Side-chain swaps in a nanobody against a bacterial NifU C-terminal domain protein

The target is a bacterial NIF system FeS cluster assembly NifU C-terminal domain-containing protein.

Target sequence: MVSKEAVIEALETIRPFLQRDGGDLEFVDVDENGAVYVRLLGVCGGCPISNLTLKNLIESQLAEMVEGVTEVIDLTGEE

Starting nanobody (the binder, numbered sequentially along its chain): QVQLVESGGGLVQAGGSLRLSCAASGSISDFNLMGWYRQAPGKQRELVAVIFRSGSRYYADSVEGRSTISSDNAKNTVYLQLSSLKPEDTAVYYCNALRRTDYEYREYERYWGQGTQVTVSS

Folding the sequences together gives this model.
């Protein structure tokens, strides 16, 4: 079982790195299969790094920090 | 294969209400989530609301307190009720669904409707 609280806490440690570049993220939900749903926010929607690259970095970090996280799914709507 | 068709958009005065509908050609119980996005002229498409298979719901800050997302599995339809409408809610509203197609390979599909125009006049 993936802890929603643990995911939220882990994401709070990641947010400062995004905020330094004018972006942010928002937690949406986590499902029973370990998929974490987020929104990528701020000017990073147009920054040089693609949302896919950011999603993959967040996914790698979350999977190390929170037991049971299997993937991150970005809901910004770009694709 | 799956098609999403939005309806219920139109012209409404500020302070008014609209209910948007998204009819799916297949069973909506197969989707992990369904949701609504909107895109105003000159702006990026943004998430408005999501309903997950579990029944959990998410609302963007811009519509929180003024919107309700719901589903009717028997009709394969998801609804977005918008109230206290403002001119800044003017946009094309798109229905979206996400279906997990393979858990082992982490494959999923996203489906988009064609959109329905909502115009809020002052």
């Amino acid at each position: 079982m993936v802890s929603k609280e643990a995911v939220i806490e882990a994401l709070e440690t990641i947010r400062p790195f995004l905020q330094r570049d004018g972006g942010d993220l928002e937690f949406v939900d986590v499902d029973e299969n370990g998929a974490v749903y987020v929104r990528l926010l701020g000017v990073c929607g147009g920054c040089p790094i693609s949302n896919l690259t950011l999603k993959n970095l967040i996914e790698s970090q979350l999977a190390e920090m929170v037991e049971g996280v299997t993937e991150v799914i970005d809901l910004t709507g770009e694709e | 294969q799956v098609q999403l068709v939005e309806s219920g958009g139109g012209l409404v005065q500020a302070g008014g209400s609209l209910r948007l509908s998204c009819a799916a050609s297949g069973s909506i119980s197969d989707f992990n989530l369904m949701g609504w996005y909107r895109q105003a002229p000159g702006k990026q498409r943004e998430l408005v609301a999501v309903i997950f298979r579990s029944g959990s719901r998410y609302y963007a800050d811009s519509v929180e307190g003024r919107s309700t997302i719901s589903s009717d599995n028997a009709k394969n339809t998801v609804y977005l009720q918008l109230s206290s409408l403002k001119p800044e809610d003017t946009a094309v509203y798109y229905c979206n669904a996400l279906r997990r197609t393979d858990y082992e390979y982490r494959e999923y599909e996203r489906y988009w409707g064609q959109g329905t125009q909502v115009t809020v006049s002052s």

Every structure and binding effect described here is a computer prediction, not a measurement.

1. With p.Phe52Leu/p.Tyr58Arg, computed binding goes down sharply. In the starting binder, CDR2 residue Phe52 lies against the target's Val28, Asp29 and Tyr37. Nearby Tyr58 rests on target Glu26, Val28 and Arg39, hydrogen bonding to the two charged residues. The mutant has no reliable modelled pose. Losing both aromatic rings is a plausible cause, but the blame can't be divided between them.

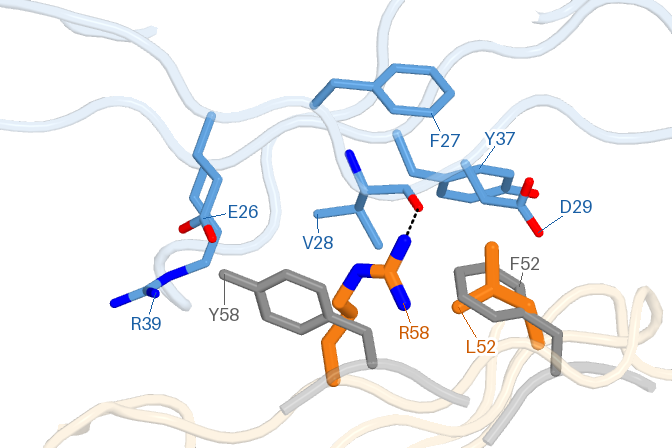
The p.Phe52Leu/p.Tyr58Arg swaps by target Glu26, Val28, Asp29, Tyr37 and Arg39, with old side chains gray, new ones orange and target residues blue. The close-ups each come from a single predicted structure, whose polar contacts are dashed; a bond that most other predictions lack is treated as absent in the text.

2. Computed binding goes down for p.Ser56Ala/p.Arg110Ser. Ser56 in CDR2 hydrogen bonds to the target's Asp29, which alanine, lacking a hydroxyl, only grazes. Arg110 in CDR3 brushes target Asp74, Leu75 and Glu79, whereas serine makes no lasting contact. The binder's Tyr103 also leaves target Asn33. Either swap could be responsible, and the starting sequence remains the working design.

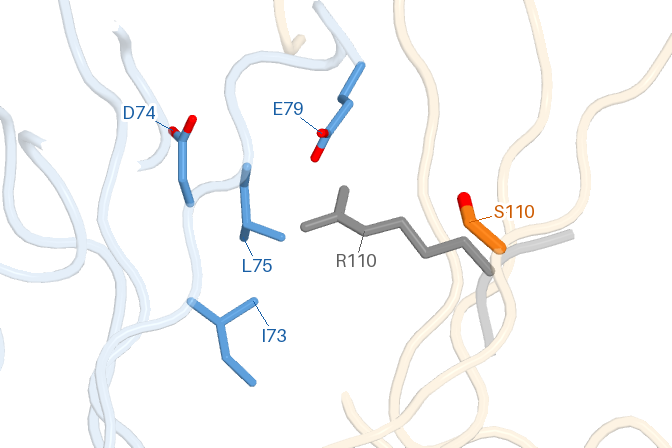
The p.Arg110Ser swap, with target Ile73, Asp74, Leu75 and Glu79.

3. The single swap p.Tyr58Asp sends computed binding down. Aspartate still touches the target's Val28, but tyrosine's packing and hydrogen bonds with Glu26 and Arg39 are gone. A negative charge might seem a good partner for that arginine, yet no salt bridge forms. The side chain is probably too short to cover this patch.

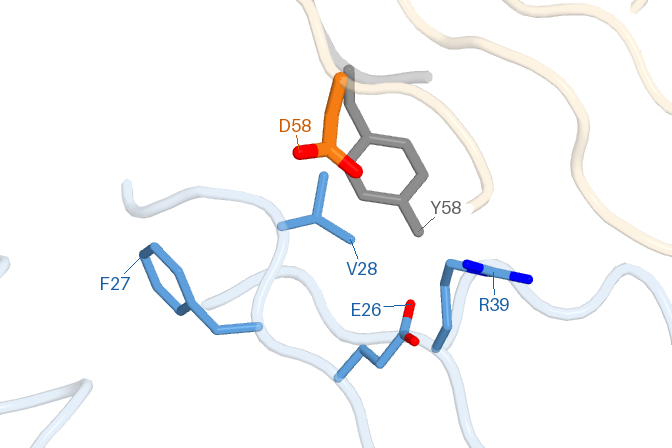
The p.Tyr58Asp swap, with target Glu26, Phe27, Val28 and Arg39.

4. For p.Asn32Gly, in CDR1, computed binding goes down. Asparagine only skims the target's Tyr37, and glycine has no steady contact. Elsewhere, the binder's Tyr108 gains a hydrogen bond and Arg110 a salt bridge, both to target Glu79. Those gains don't explain a decline. Glycine may loosen the loop, though that is a guess.

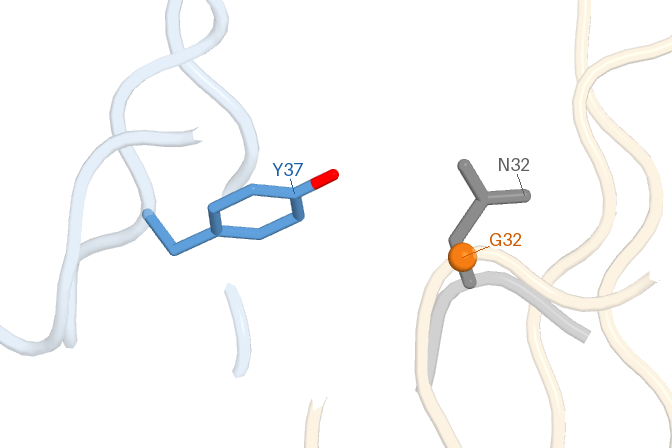
The p.Asn32Gly swap, with target Tyr37.

5. With p.Tyr58Trp, computed binding goes up. Tryptophan covers the target's Glu26, Val28 and Arg39 as tyrosine did, but trades the hydrogen bonds to Glu26 and Arg39 for one to the backbone of Phe27. Its broader ring likely suits a surface formed by valine and the carbon stems of charged side chains. This mutant becomes the working design.

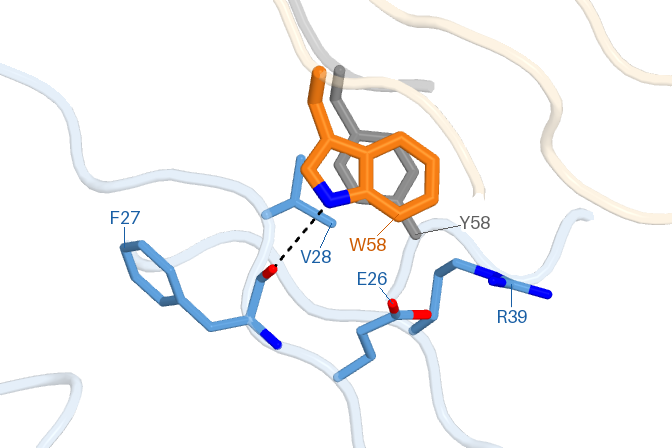
The p.Tyr58Trp swap, with target Glu26, Phe27, Val28 and Arg39.

6. Mutant p.Phe52Gly/p.Arg106Pro takes computed binding a long way down. In the working design, Phe52 covers the target's Val28, Asp29 and Tyr37, while Arg106 in CDR3 hydrogen bonds to the backbone of target Thr70 and leans on Glu71. No dependable pose emerges for the mutant. Glycine removes the ring, and proline removes the hydrogen bond donor while constraining the loop, so either could be the cause.

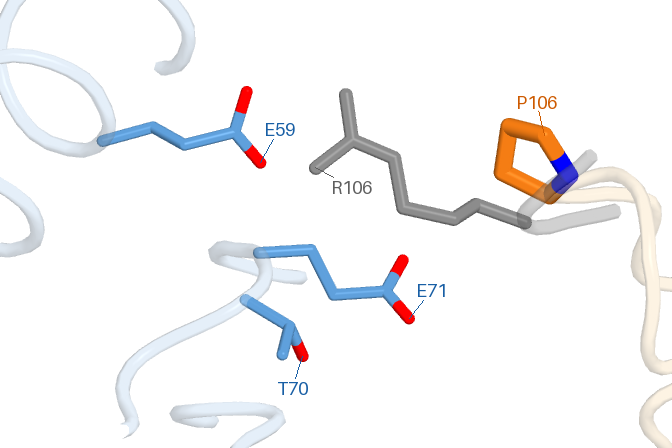
The p.Arg106Pro swap, laid onto the earlier design's pose, with target Glu59, Thr70 and Glu71.

7. Next is p.Ser56Lys, and computed binding goes down. Lysine replaces serine's hydrogen bond to the target's Asp29 with packing and a salt bridge, which sounds attractive. However, it also brings a positive charge near target Lys4, and the binder's Tyr103 loses its contact with target Asn33. Repulsion and the cost of immobilizing a long side chain may outweigh the new ion pair.

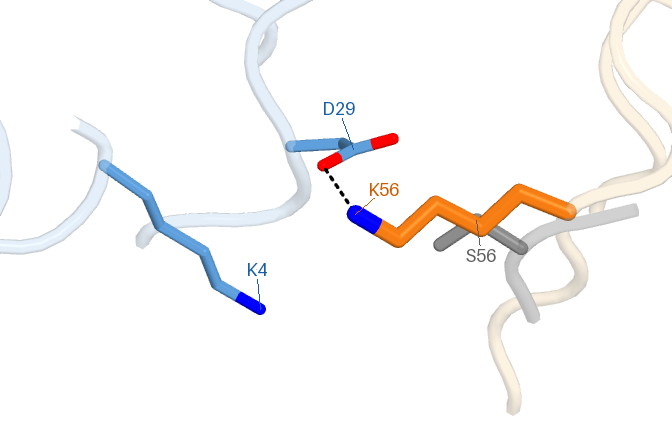
The p.Ser56Lys swap, with target Lys4 and Asp29.

8. On making p.Ser56Gly, computed binding goes down. The hydrogen bond to the target's Asp29 disappears, and glycine puts no stable contact in its place. Taken with the lysine result, this suggests that the site favors a short polar side chain able to reach the carboxylate without introducing a charge.

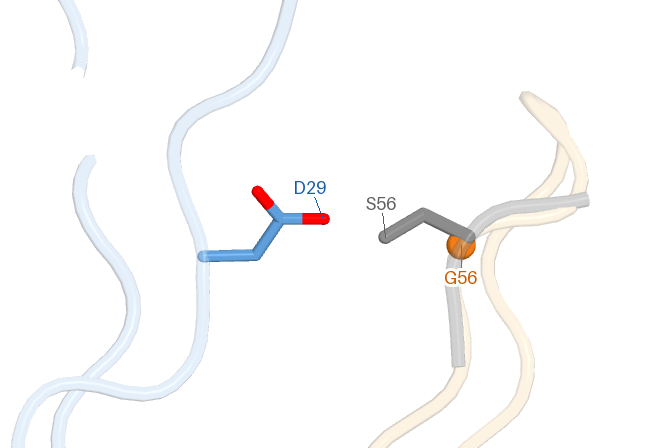
The p.Ser56Gly swap, with target Asp29.

9. The pair p.Arg106Trp/p.Arg110Ile drives computed binding steeply down. In the working design, Arg106 engages the target's Thr70 backbone and Glu71, and Arg110 forms a salt bridge with target Glu79. The mutant can't be placed on the target with confidence. Replacing both positive residues with hydrophobic ones probably suits this acidic surface poorly, although their separate effects are unknown.

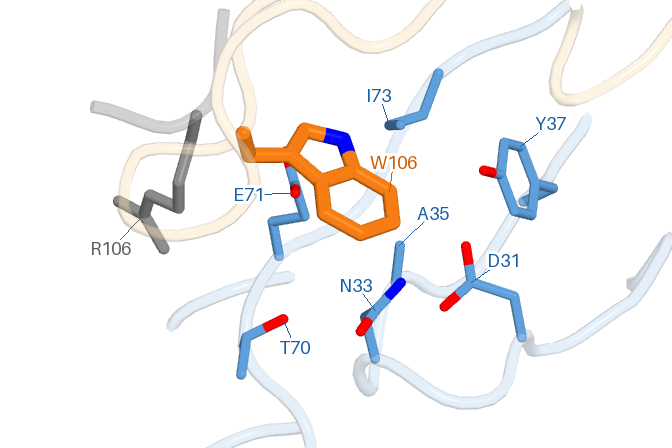
The p.Arg106Trp swap, laid onto the earlier design's pose, with target Asp31, Asn33, Ala35, Tyr37, Thr70, Glu71 and Ile73.

10. Computed binding goes down with p.Ser56Gly/p.Tyr103Asn. Gly56 again gives up the hydrogen bond to the target's Asp29. In CDR3, Tyr103 had rested against target Asn33, and the shorter asparagine holds no steady contact. Since p.Ser56Gly is unfavorable by itself, this mutant says little about position 103.

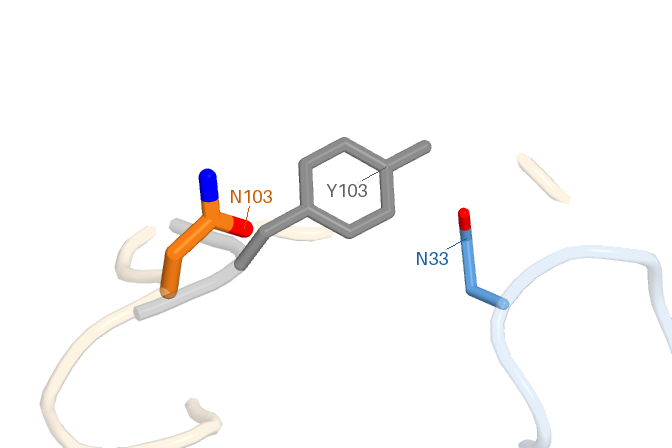
The p.Tyr103Asn swap, with target Asn33.

11. With p.Asn32Tyr, computed binding goes far down. Tyrosine makes only glancing contact with the target's Tyr37, just as asparagine did. The losses are elsewhere in the binder: Ser56 no longer hydrogen bonds to target Asp29, Trp58 comes off Arg39, and Tyr103 comes off Asn33. The bulky ring may shift how the loops sit on the target.

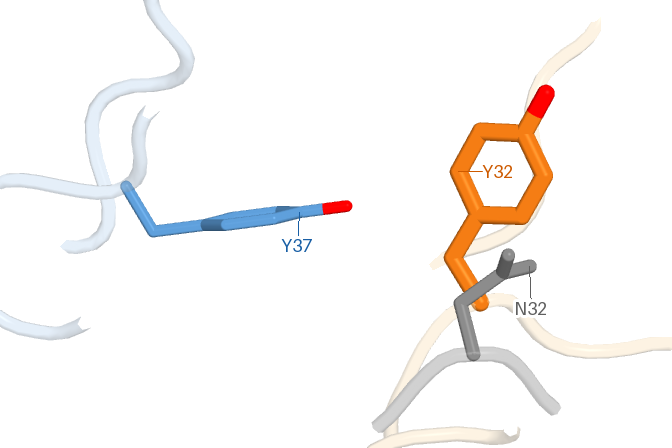
The p.Asn32Tyr swap, with target Tyr37.

12. For p.Trp58Val/p.Tyr103Gln, computed binding goes down by a wide margin. Valine keeps the contact with the target's Val28 but loses Glu26, Arg39 and the Phe27 backbone bond. Gln103 hardly reaches target Asn33, where tyrosine had packed. The binder's framework Leu47 also leaves target Leu75, and Ser56 loses its bond to Asp29. This fits a need for a large ring at 58, as in mutant 3, though the second swap may contribute.

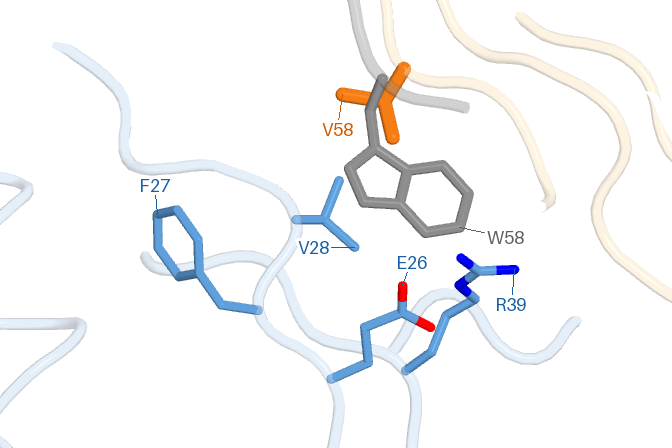
The p.Trp58Val swap, with target Glu26, Phe27, Val28 and Arg39.

13. The swap p.Asn32Glu sends computed binding up. Where asparagine brushed the target's Tyr37, glutamate sits near target Asp31, a pairing of like charges that would normally be unfavorable. The binder's Arg106 gains packing against target Thr70, while Trp58 loses it against Glu26. These contacts don't clearly account for the gain, which may be indirect. Glu32 joins Trp58 in the working design.

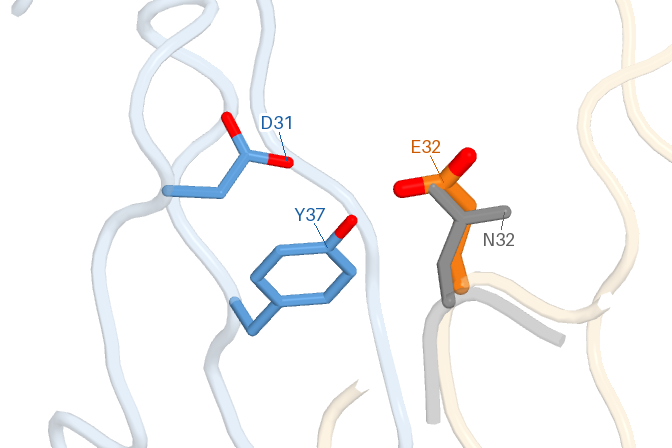
The p.Asn32Glu swap, with target Asp31 and Tyr37.

14. With p.Phe52Trp, computed binding goes down heavily. Phenylalanine fits against the target's Val28, Asp29 and Tyr37, but the tryptophan mutant yields no trustworthy pose. The enlargement that helped at binder position 58 doesn't transfer here. Because the leucine and glycine mutants also fared badly, albeit with second swaps, the site seems to need phenylalanine's particular size and shape.

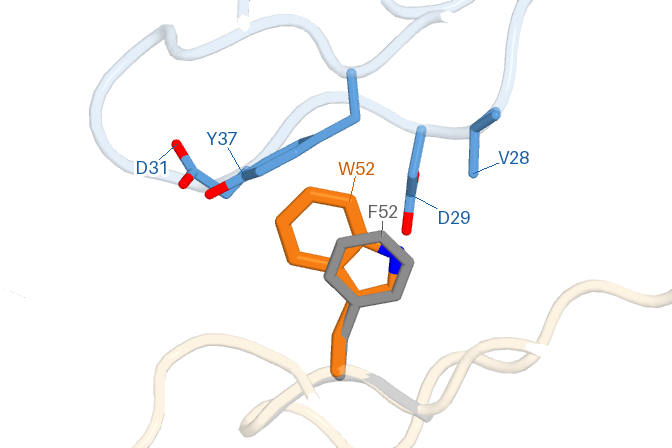
The p.Phe52Trp swap, laid onto the earlier design's pose, with target Val28, Asp29, Asp31 and Tyr37.

15. Changing CDR1 with p.Leu33Ile brings computed binding sharply down. Both side chains pack against the target's Tyr37 and Leu75, so the contacts offer no explanation. Isoleucine branches closer to the backbone, which might disturb the local fit or conformation. Even swapping a residue for its isomer can carry a large predicted cost.

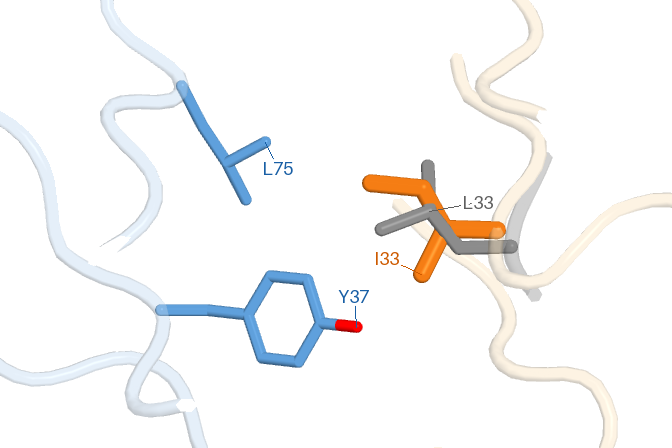
The p.Leu33Ile swap, with target Tyr37 and Leu75.

16. Computed binding goes a long way down for p.Arg110Asn. In the working design, Arg110 hydrogen bonds to the backbone of the target's Asp74 and pairs with Glu79. With asparagine, the pose becomes uncertain. This swap isolates position 110 and suggests that arginine's reach, charge or both matter, consistent with the earlier serine and isoleucine mutants.

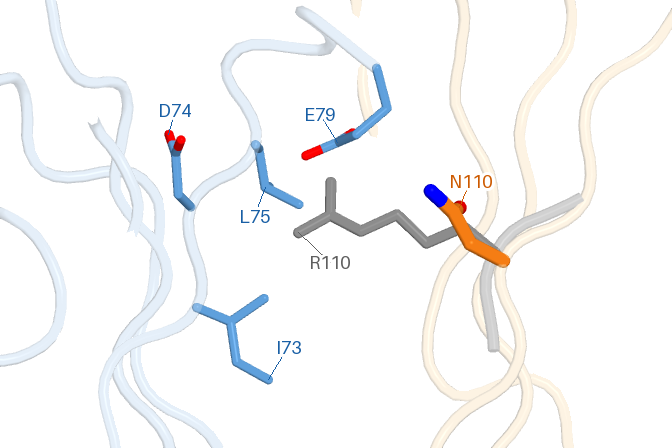
The p.Arg110Asn swap, laid onto the earlier design's pose, with target Ile73, Asp74, Leu75 and Glu79.

17. With p.Arg106Lys/p.Tyr108Ile, both in CDR3, computed binding goes up. Lysine retains arginine's positive charge, its hydrogen bond to the target's Thr70 backbone and its packing on Glu71, though not its packing on Thr70. Ile108 only grazes target Ile73, which tyrosine had rested against. The lighter contact doesn't explain the gain, and neither swap can be credited alone. Both enter the working design.

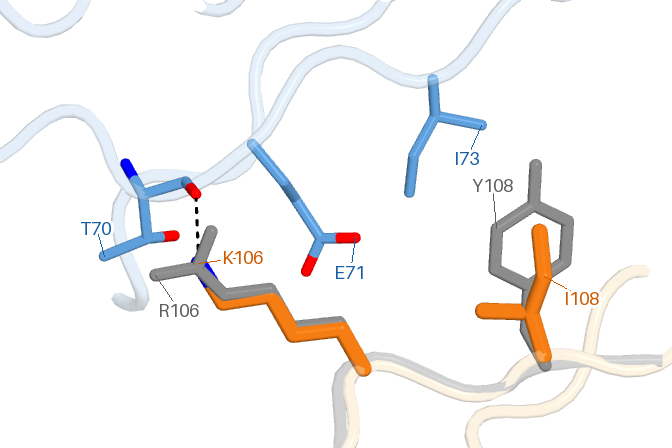
The p.Arg106Lys/p.Tyr108Ile swaps, with target Thr70, Glu71 and Ile73.

The best design overall is mutant 17, which carries p.Asn32Glu/p.Tyr58Trp/p.Arg106Lys/p.Tyr108Ile. Its computed binding is far above that of the starting nanobody, and its interface is modelled with confidence.

Final sequence: QVQLVESGGGLVQAGGSLRLSCAASGSISDFELMGWYRQAPGKQRELVAVIFRSGSRWYADSVEGRSTISSDNAKNTVYLQLSSLKPEDTAVYYCNALRRTDYEYKEIERYWGQGTQVTVSS

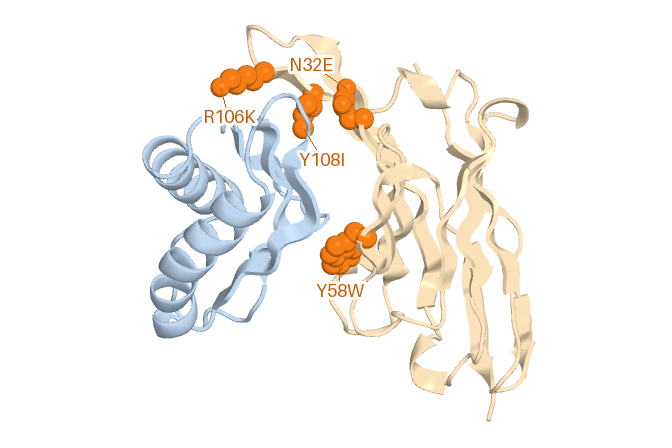
The whole final complex, with the target pale blue, the binder pale orange and the side chains that differ from the start as orange spheres.

On the target's strand surface around Val28, Tyr37 and Arg39, the predictions favor closely fitted aromatic and hydrophobic side chains. That means tryptophan at binder position 58 over Val28 and Arg39, phenylalanine at 52 over Val28, Asp29 and Tyr37, and leucine at 33 against Tyr37 and Leu75. Beside them, the small hydroxyl side chain of binder Ser56 suits target Asp29.

The binder's framework also contributes, though it was never varied. Its Leu47 meets target Arg39 and Leu75, its own Tyr37 hydrogen bonds to the Leu75 backbone, and its Trp112 contacts target Gly77 and Glu79.

Along the target's acidic stretch from Thr70 to Glu79, the predictions favor long, positive side chains in CDR3. Binder Arg100, also untested, pairs with Glu71, Lys106 bonds to the Thr70 backbone, and Arg110 bonds to the Asp74 backbone. Glutamate is the preferred residue of those tried at binder position 32, for unclear reasons, and Ile108 is supported only in combination with Lys106.

The predictions argue against shrinking binder residue 58, resizing Phe52, putting isoleucine at 33, placing glycine or lysine at 56 or glycine or tyrosine at 32, and replacing Arg110 with a shorter neutral residue. A new salt bridge is not enough to justify a swap, since mutants 4 and 7 each gain one while computed binding goes down.